Swapping side chains on a minibinder for a bacterial response regulator

The target was a bacterial response regulator containing a CheY-like receiver domain and an HTH DNA-binding domain.

Target sequence, possibly a single domain: MDAWHLIWHDLQNWLHRKRLFAMDLEAYRALHLVAERQQRSPGEVASQLFEQAAQEQDAQAWTLRCWEHLSPRQKQITAHICRGDSNRQMALQLNISQTTVKSHVEIILRKFGVGNRVALRVLLSPWDLSAYL

Starting binder: DIKPKNESNPEIFREIVQIYREEFRRAKKEGDEEVIEEVRDFARFIRKLERKYLRKMDDPEVKELIKFIESFIEEVEQ

Backbone model:
Amino acid sequence: MDAWHLIWHDLQNWLHRKRLFAMDLEAYRALHLVAERQQRSPGEVASQLFEQAAQEQDAQAWTLRCWEHLSPRQKQITAHICRGDSNRQMALQLNISQTTVKSHVEIILRKFGVGNRVALRVLLSPWDLSAYL
Amino acid sequence: DIKPKNESNPEIFREIVQIYREEFRRAKKEGDEEVIEEVRDFARFIRKLERKYLRKMDDPEVKELIKFIESFIEEVEQ
Repeated sequence: MDAWHLIWHDLQNWLHRKRLFAMDLEAYRALHLVAERQQRSPGEVASQLFEQAAQEQDAQAWTLRCWEHLSPRQKQITAHICRGDSNRQMALQLNISQTTVKSHVEIILRKFGVGNRVALRVLLSPWDLSAYL
Repeated sequence: DIKPKNESNPEIFREIVQIYREEFRRAKKEGDEEVIEEVRDFARFIRKLERKYLRKMDDPEVKELIKFIESFIEEVEQ
């Protein structure tokens, strides 16, 4: 019996509660269609779908899919976020404005379905992004 | 394109706690109350995980992780 499997499951459930607040309009509409068809609340359906997607292999595939949808610049910015760099540090290092960095960060967070940089850093913590620094 | 890190479960968990510790310190400097509250909520959750699972493990690596976790919790609760 591997207690780490249970630990990761509980952590992923805790983190997934944050993702529900970053859901875009298309995902929101799809969730409501499923909930109406099943005669369940949207919250119940969302919780079930996140639990089903939280399996280790599904999480890796989902993360890679999100990563592949990033532009080359967004991959660089994501790597810097995961290193702990501030928007100011990224702007200086990448020779772009802080406003441009902030716009990319907002898009990156949306593409990964996370609400803030902390959640993004945690989601990507198992991955080596050093090639993009 | 990107590849997973080759780390043990206690090492991965330690890194996650360290991310929250770093974000707490940044948030304190910047006055970001929303992130401060999020980190404190994480600390309460981690304390539950520690009691539920980690303290029951007989593993030196986990014992060191518990010390690291408790140091984090103390920092964010003061």

All structures and outcomes here were predicted by computer, with no laboratory measurement.

The first mutant changed binder lysine 5 to proline. This loop lysine had lain against target Pro126, Trp127 and Asp128, hydrogen-bonding to the backbone of Ser125 and Pro126. With the swap, the binder was predicted to grip more loosely than the starting design, which remained the reference. Pro5 reached target Gln60 but lost those bonds, and binder Lys3 lost its backbone bond to Asp128. Proline lacks a backbone NH, which probably disrupted the pairing of the chains.

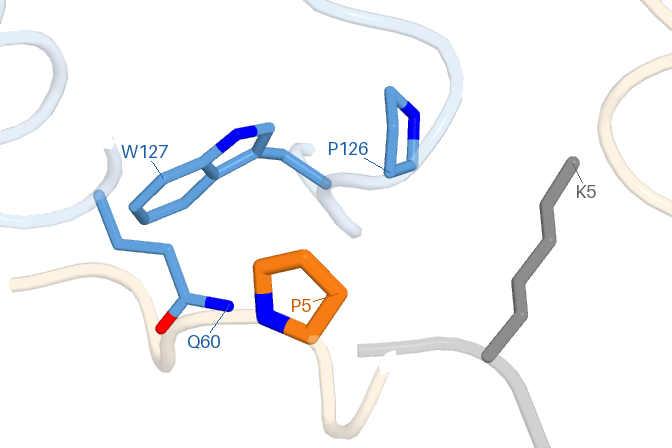
Lysine 5 to proline near target Gln60, Pro126 and Trp127, with the old binder overlaid on the new pose, the old side chain gray, the new orange and target residues blue. Only one of the repeated predictions is pictured each time, with dashes for its possible hydrogen bonds; the discussion ignores those that don't recur across predictions.

Next, binder aspartate 1 went to asparagine and isoleucine 16 to threonine. Asp1 had bonded to target Trp67, Tyr132 and Lys75, while Ile16 had touched Trp8 and Val122. The modelled complex was about equally stable. Asn1 only grazed the target and Thr16 kept just Val122, suggesting that the lost contacts were dispensable.

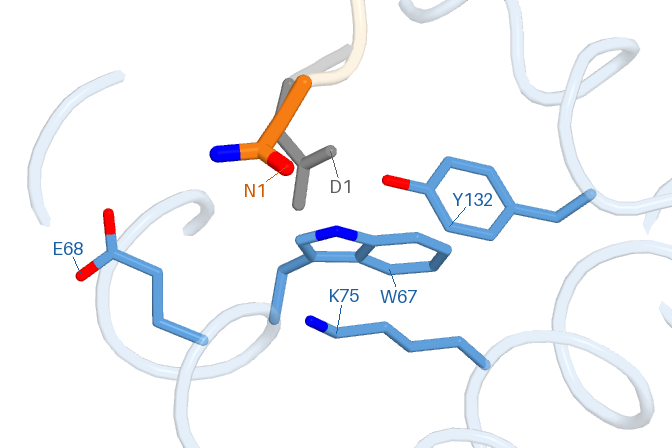
Aspartate 1 to asparagine, with target Trp67, Glu68, Lys75 and Tyr132.

Binder lysine 5 to serine came with glutamate 38 to aspartate, in the second helix, where Glu38 had hydrogen-bonded to target Asn116. The pair likely made the binder neither tighter nor looser. Asp38 formed a salt bridge with target Lys18 instead. Unlike proline, Ser5 kept the backbone bond to Pro126, which may matter more than the side chain.

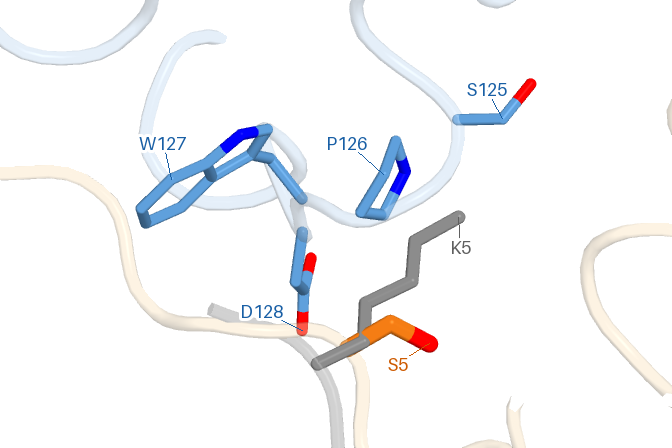
Lysine 5 to serine, with target Ser125, Pro126, Trp127 and Asp128.

Glutamate 38 to aspartate was then paired with glutamate 23 to lysine. In the binder's first helix, Glu23 had touched target Val118 and formed salt bridges with Arg117 and Arg121. This form performed far worse than the reference in the prediction. No reliable placement on the target emerged. Since Asp38 had been tolerated before, the likelier cause was a positive lysine facing the arginines.

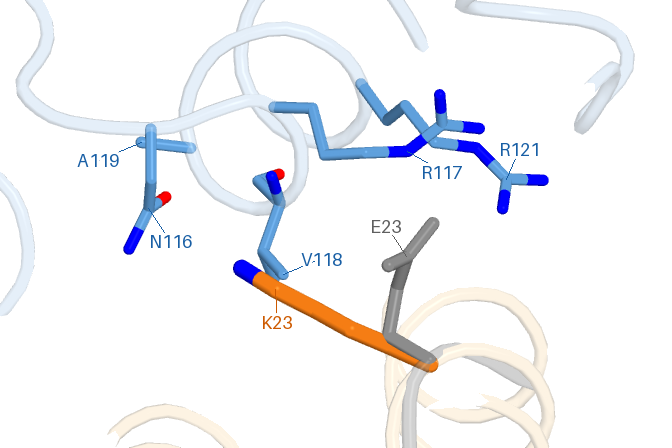
Glutamate 23 to lysine, superimposed on the earlier design's pose, near target Arg117, Val118 and Arg121.

Binder glutamate 7 to glutamine altered a loop residue with no lasting target contact. The computed interface was better, and this mutant became the reference. Gln7 merely brushed target Ser125, so the contacts did not explain the gain.

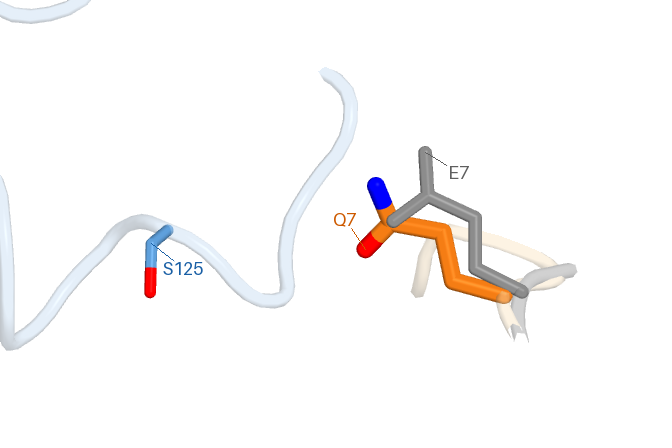
Glutamate 7 to glutamine, with target Ser125.

Binder glutamate 38 to tyrosine replaced the hydrogen-bond partner of target Asn116. The predicted grip was looser than that of the reference. The ring settled against target Trp14, Lys18 and Val118, but this packing apparently did not repay the lost polar contact.

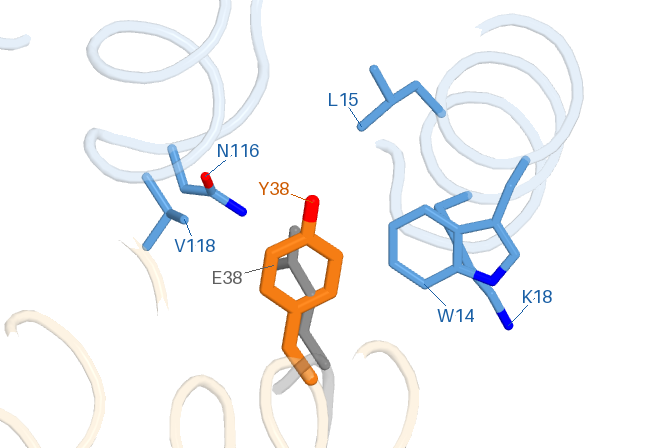
Glutamate 38 to tyrosine, with target Trp14, Lys18, Asn116 and Val118.

Binder phenylalanine 42 to methionine changed a ring that had rested on target Trp14. The modelled complex was less stable. Met42 still touched Trp14, while binder Leu49 left target Asp10. A flexible chain probably suited the flat tryptophan less well than an aromatic ring.

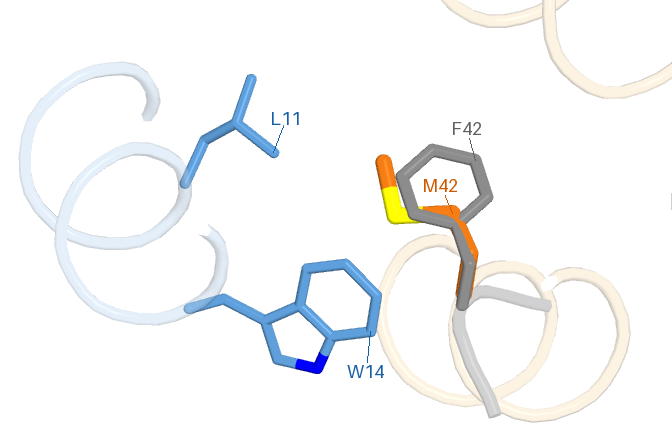
Phenylalanine 42 to methionine, with target Leu11 and Trp14.

Glutamate 38 to tyrosine returned alongside binder tyrosine 20 to phenylalanine. Tyr20 had leaned on target Val118 and Val122, and Glu38 had bonded to Asn116. Together the swaps likely left binding about as tight as in the reference. Phe20 added target Trp14, and Tyr38 now also touched Asn116. Either contact might have offset the earlier cost of Tyr38.

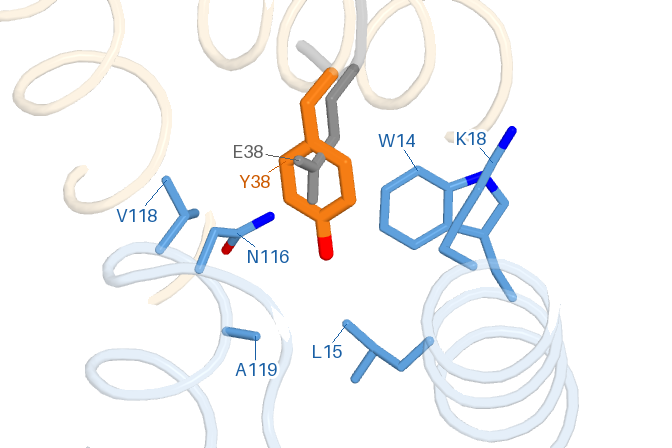
Glutamate 38 to tyrosine, with target Trp14, Lys18, Asn116 and Val118.

Another mutant took binder phenylalanine 13 to leucine and arginine 44 to lysine. Phe13 had touched target Trp4, Ile7 and Trp8, while Arg44 had no regular partner. This form was predicted to outperform the reference, and both swaps were carried forward. Leu13 kept the tryptophans, binder Leu49 moved onto Ile7, and Lys44 stayed clear of the target. The smaller leucine may have let the helices settle more snugly, though neither swap was tested alone.

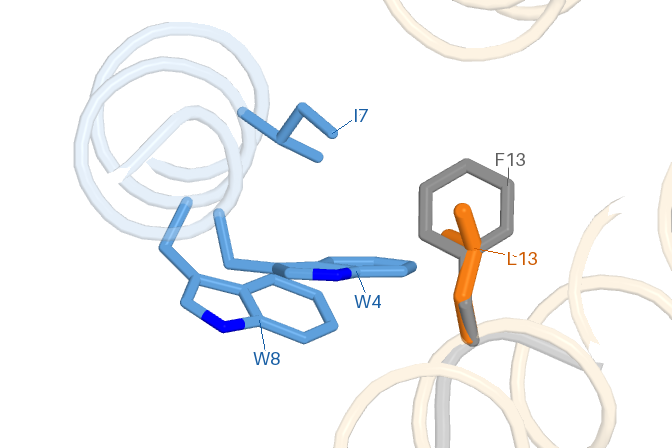
Phenylalanine 13 to leucine, with target Trp4, Ile7 and Trp8.

Binder glutamate 23 to phenylalanine removed the acid between target Arg117 and Arg121. The computed interface was far worse. Phe23 touched only Val118, and neighboring binder Glu22 lost its own bridge to Arg121. Even without a reversed charge, losing the acid appeared costly.

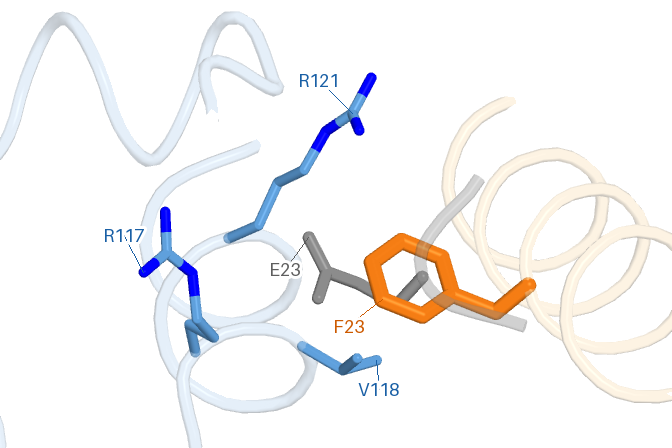
Glutamate 23 to phenylalanine, with target Arg117, Val118 and Arg121.

Binder isoleucine 2 to valine shortened a side chain nestled among target Leu64, Trp67, Trp127, Leu129 and Tyr132. The binder was then expected to hold on more loosely. Val2 no longer reached Leu64 or Tyr132, probably leaving this hydrophobic pocket underfilled.

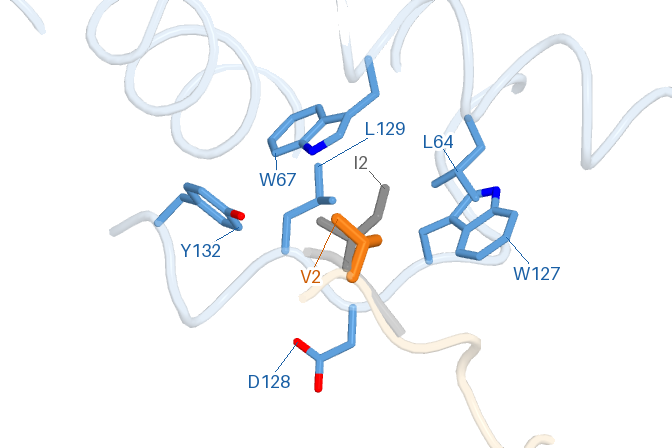
Isoleucine 2 to valine, with target Leu64, Trp67, Trp127, Leu129 and Tyr132.

Binder glutamate 22 to tyrosine replaced a salt-bridge partner of target Arg121. The predicted complex was far less stable. Tyr22 found no consistent contact, and binder Glu23 lost its bridge to Arg117. The Glu22 bridge had also vanished in the Ser5 mutant without evident cost, so the disturbance to Glu23 may have been the greater harm.

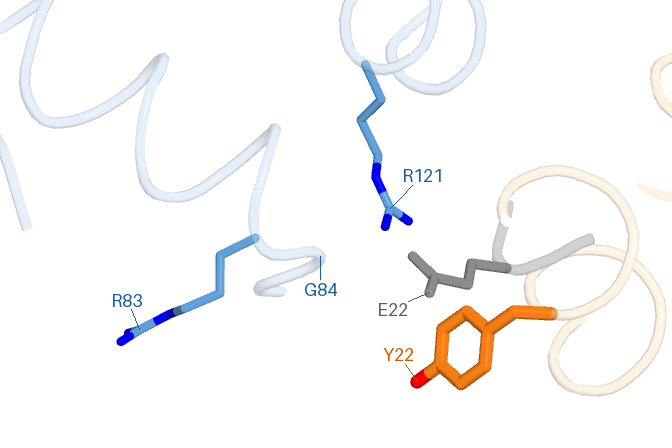
Glutamate 22 to tyrosine, with target Arg83, Gly84 and Arg121.

Binder aspartate 1 to serine came with valine 35 to isoleucine. In the reference, Asp1 had bonded through its backbone to target Tyr132, and Val35 had only skimmed Asn116 and Val118. The pair likely made a tighter binder, which became the reference. Ser1 kept the bond, Ile35 sat against both residues, and binder Arg26 reached target Ser86. The longer isoleucine plausibly filled a gap, although its share could not be separated from the serine's.

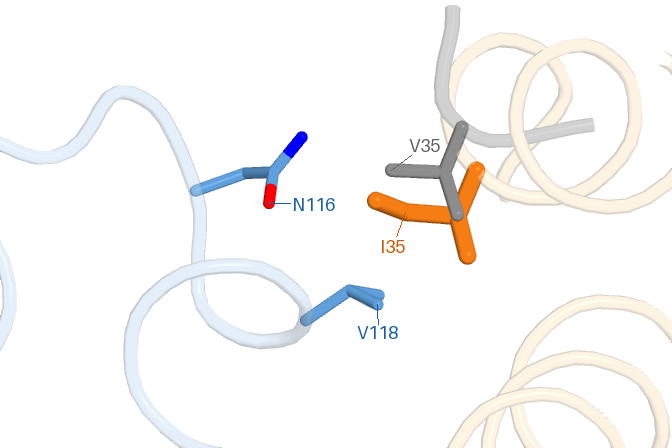
Valine 35 to isoleucine, with target Asn116 and Val118.

Glutamate 38 to tyrosine was next combined with binder lysine 48 to tyrosine. Glu38 had still bonded to target Asn116, while Lys48 had no settled contact. In the model, this form performed on a par with the reference. Tyr38 again covered target Trp14, Lys18, Asn116 and Val118, and Tyr48 grazed Asp10. Binder Tyr20 and Leu49 lost packing, perhaps cancelling any gain.

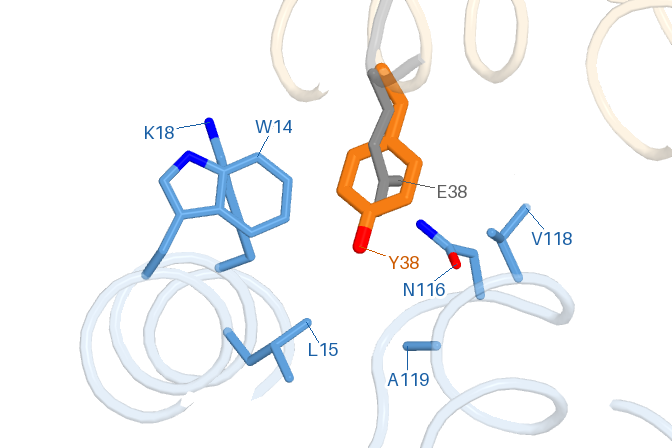
Glutamate 38 to tyrosine, with target Trp14, Lys18, Asn116 and Val118.

Binder lysine 3 and lysine 52 each went to arginine. Lys3 had paired its backbone with that of target Asp128, and Lys52 had formed a salt bridge with Asp10. The computed interface was about as good as the reference's. Both interactions survived, presumably because one needed only the backbone and the other a positive charge.

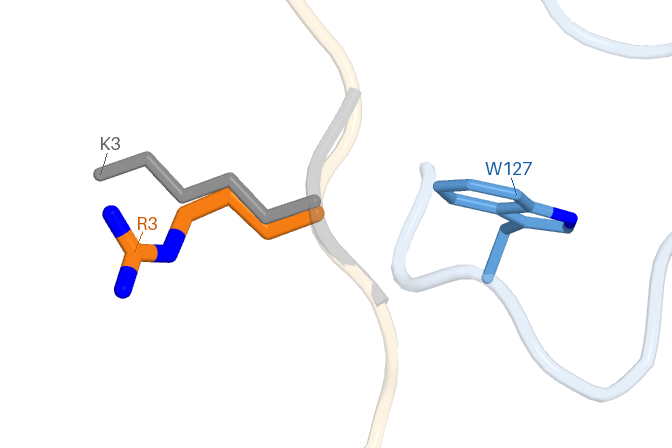
Lysine 3 to arginine, with target Trp127.

Binder glutamate 23 to arginine came with leucine 54 to tyrosine. Glu23 had bridged target Arg117 and Arg121, and Leu54 had rested on Trp4. The predicted grip was far looser. Arg23 kept only Val118, binder Glu22 lost its bridge, and Tyr54 left Trp4 to graze Ile7. Lost salt bridges and charge repulsion fitted the other results at position 23, though Tyr54 may have contributed.

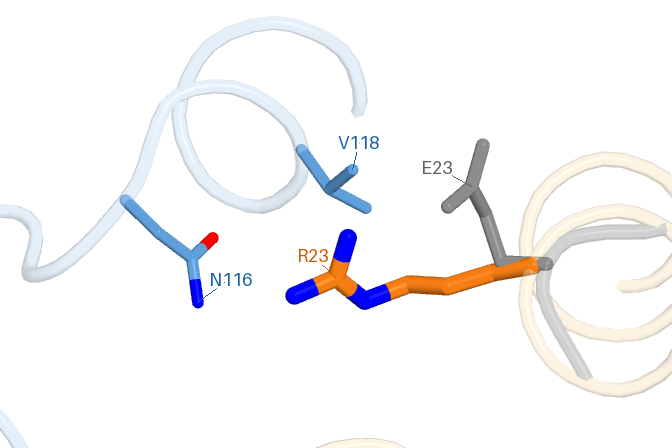
Glutamate 23 to arginine, with the old binder overlaid on the new pose, near target Asn116 and Val118.

The best design carried Ser1, Gln7, Leu13, Ile35 and Lys44. It had a confidently modelled interface and was predicted to bind far better than the starting design.

Final binder: SIKPKNQSNPEILREIVQIYREEFRRAKKEGDEEIIEEVRDFAKFIRKLERKYLRKMDDPEVKELIKFIESFIEEVEQ

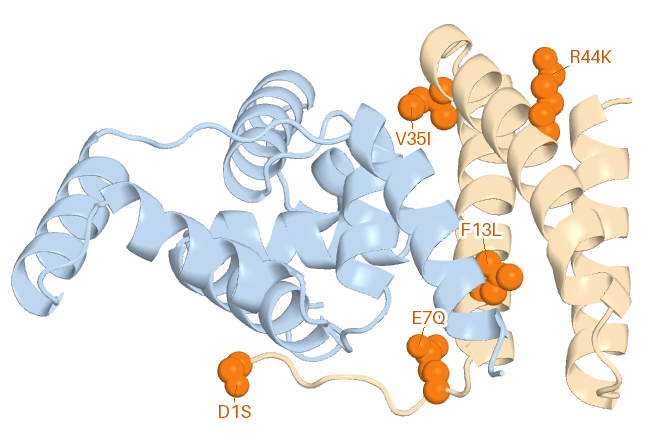
The whole final complex, with the target pale blue, the binder pale orange and side chains that differ from the start as orange spheres.

Above all, the predictions favored acids facing target Arg117 and Arg121, with glutamate at binder position 23 and another at 22. Every mutant with a basic or aromatic residue at either position fared far worse. In the binder's opening loop, they favored a full-sized isoleucine at 2 for the pocket around target Trp67 and Trp127, and a residue at 5 able to bond to the backbone of Pro126, which argued against proline.

Along the helices, the predictions favored phenylalanine over methionine at binder position 42, against target Trp14, and either lysine or arginine at 52 suited Asp10. Leucine at 13, against target Trp4 and Trp8, and isoleucine at 35, against Asn116 and Val118, each arrived in a favored pair. Tyrosine at 38 never beat glutamate, so on this surface modest adjustments of fit looked more promising than added bulk.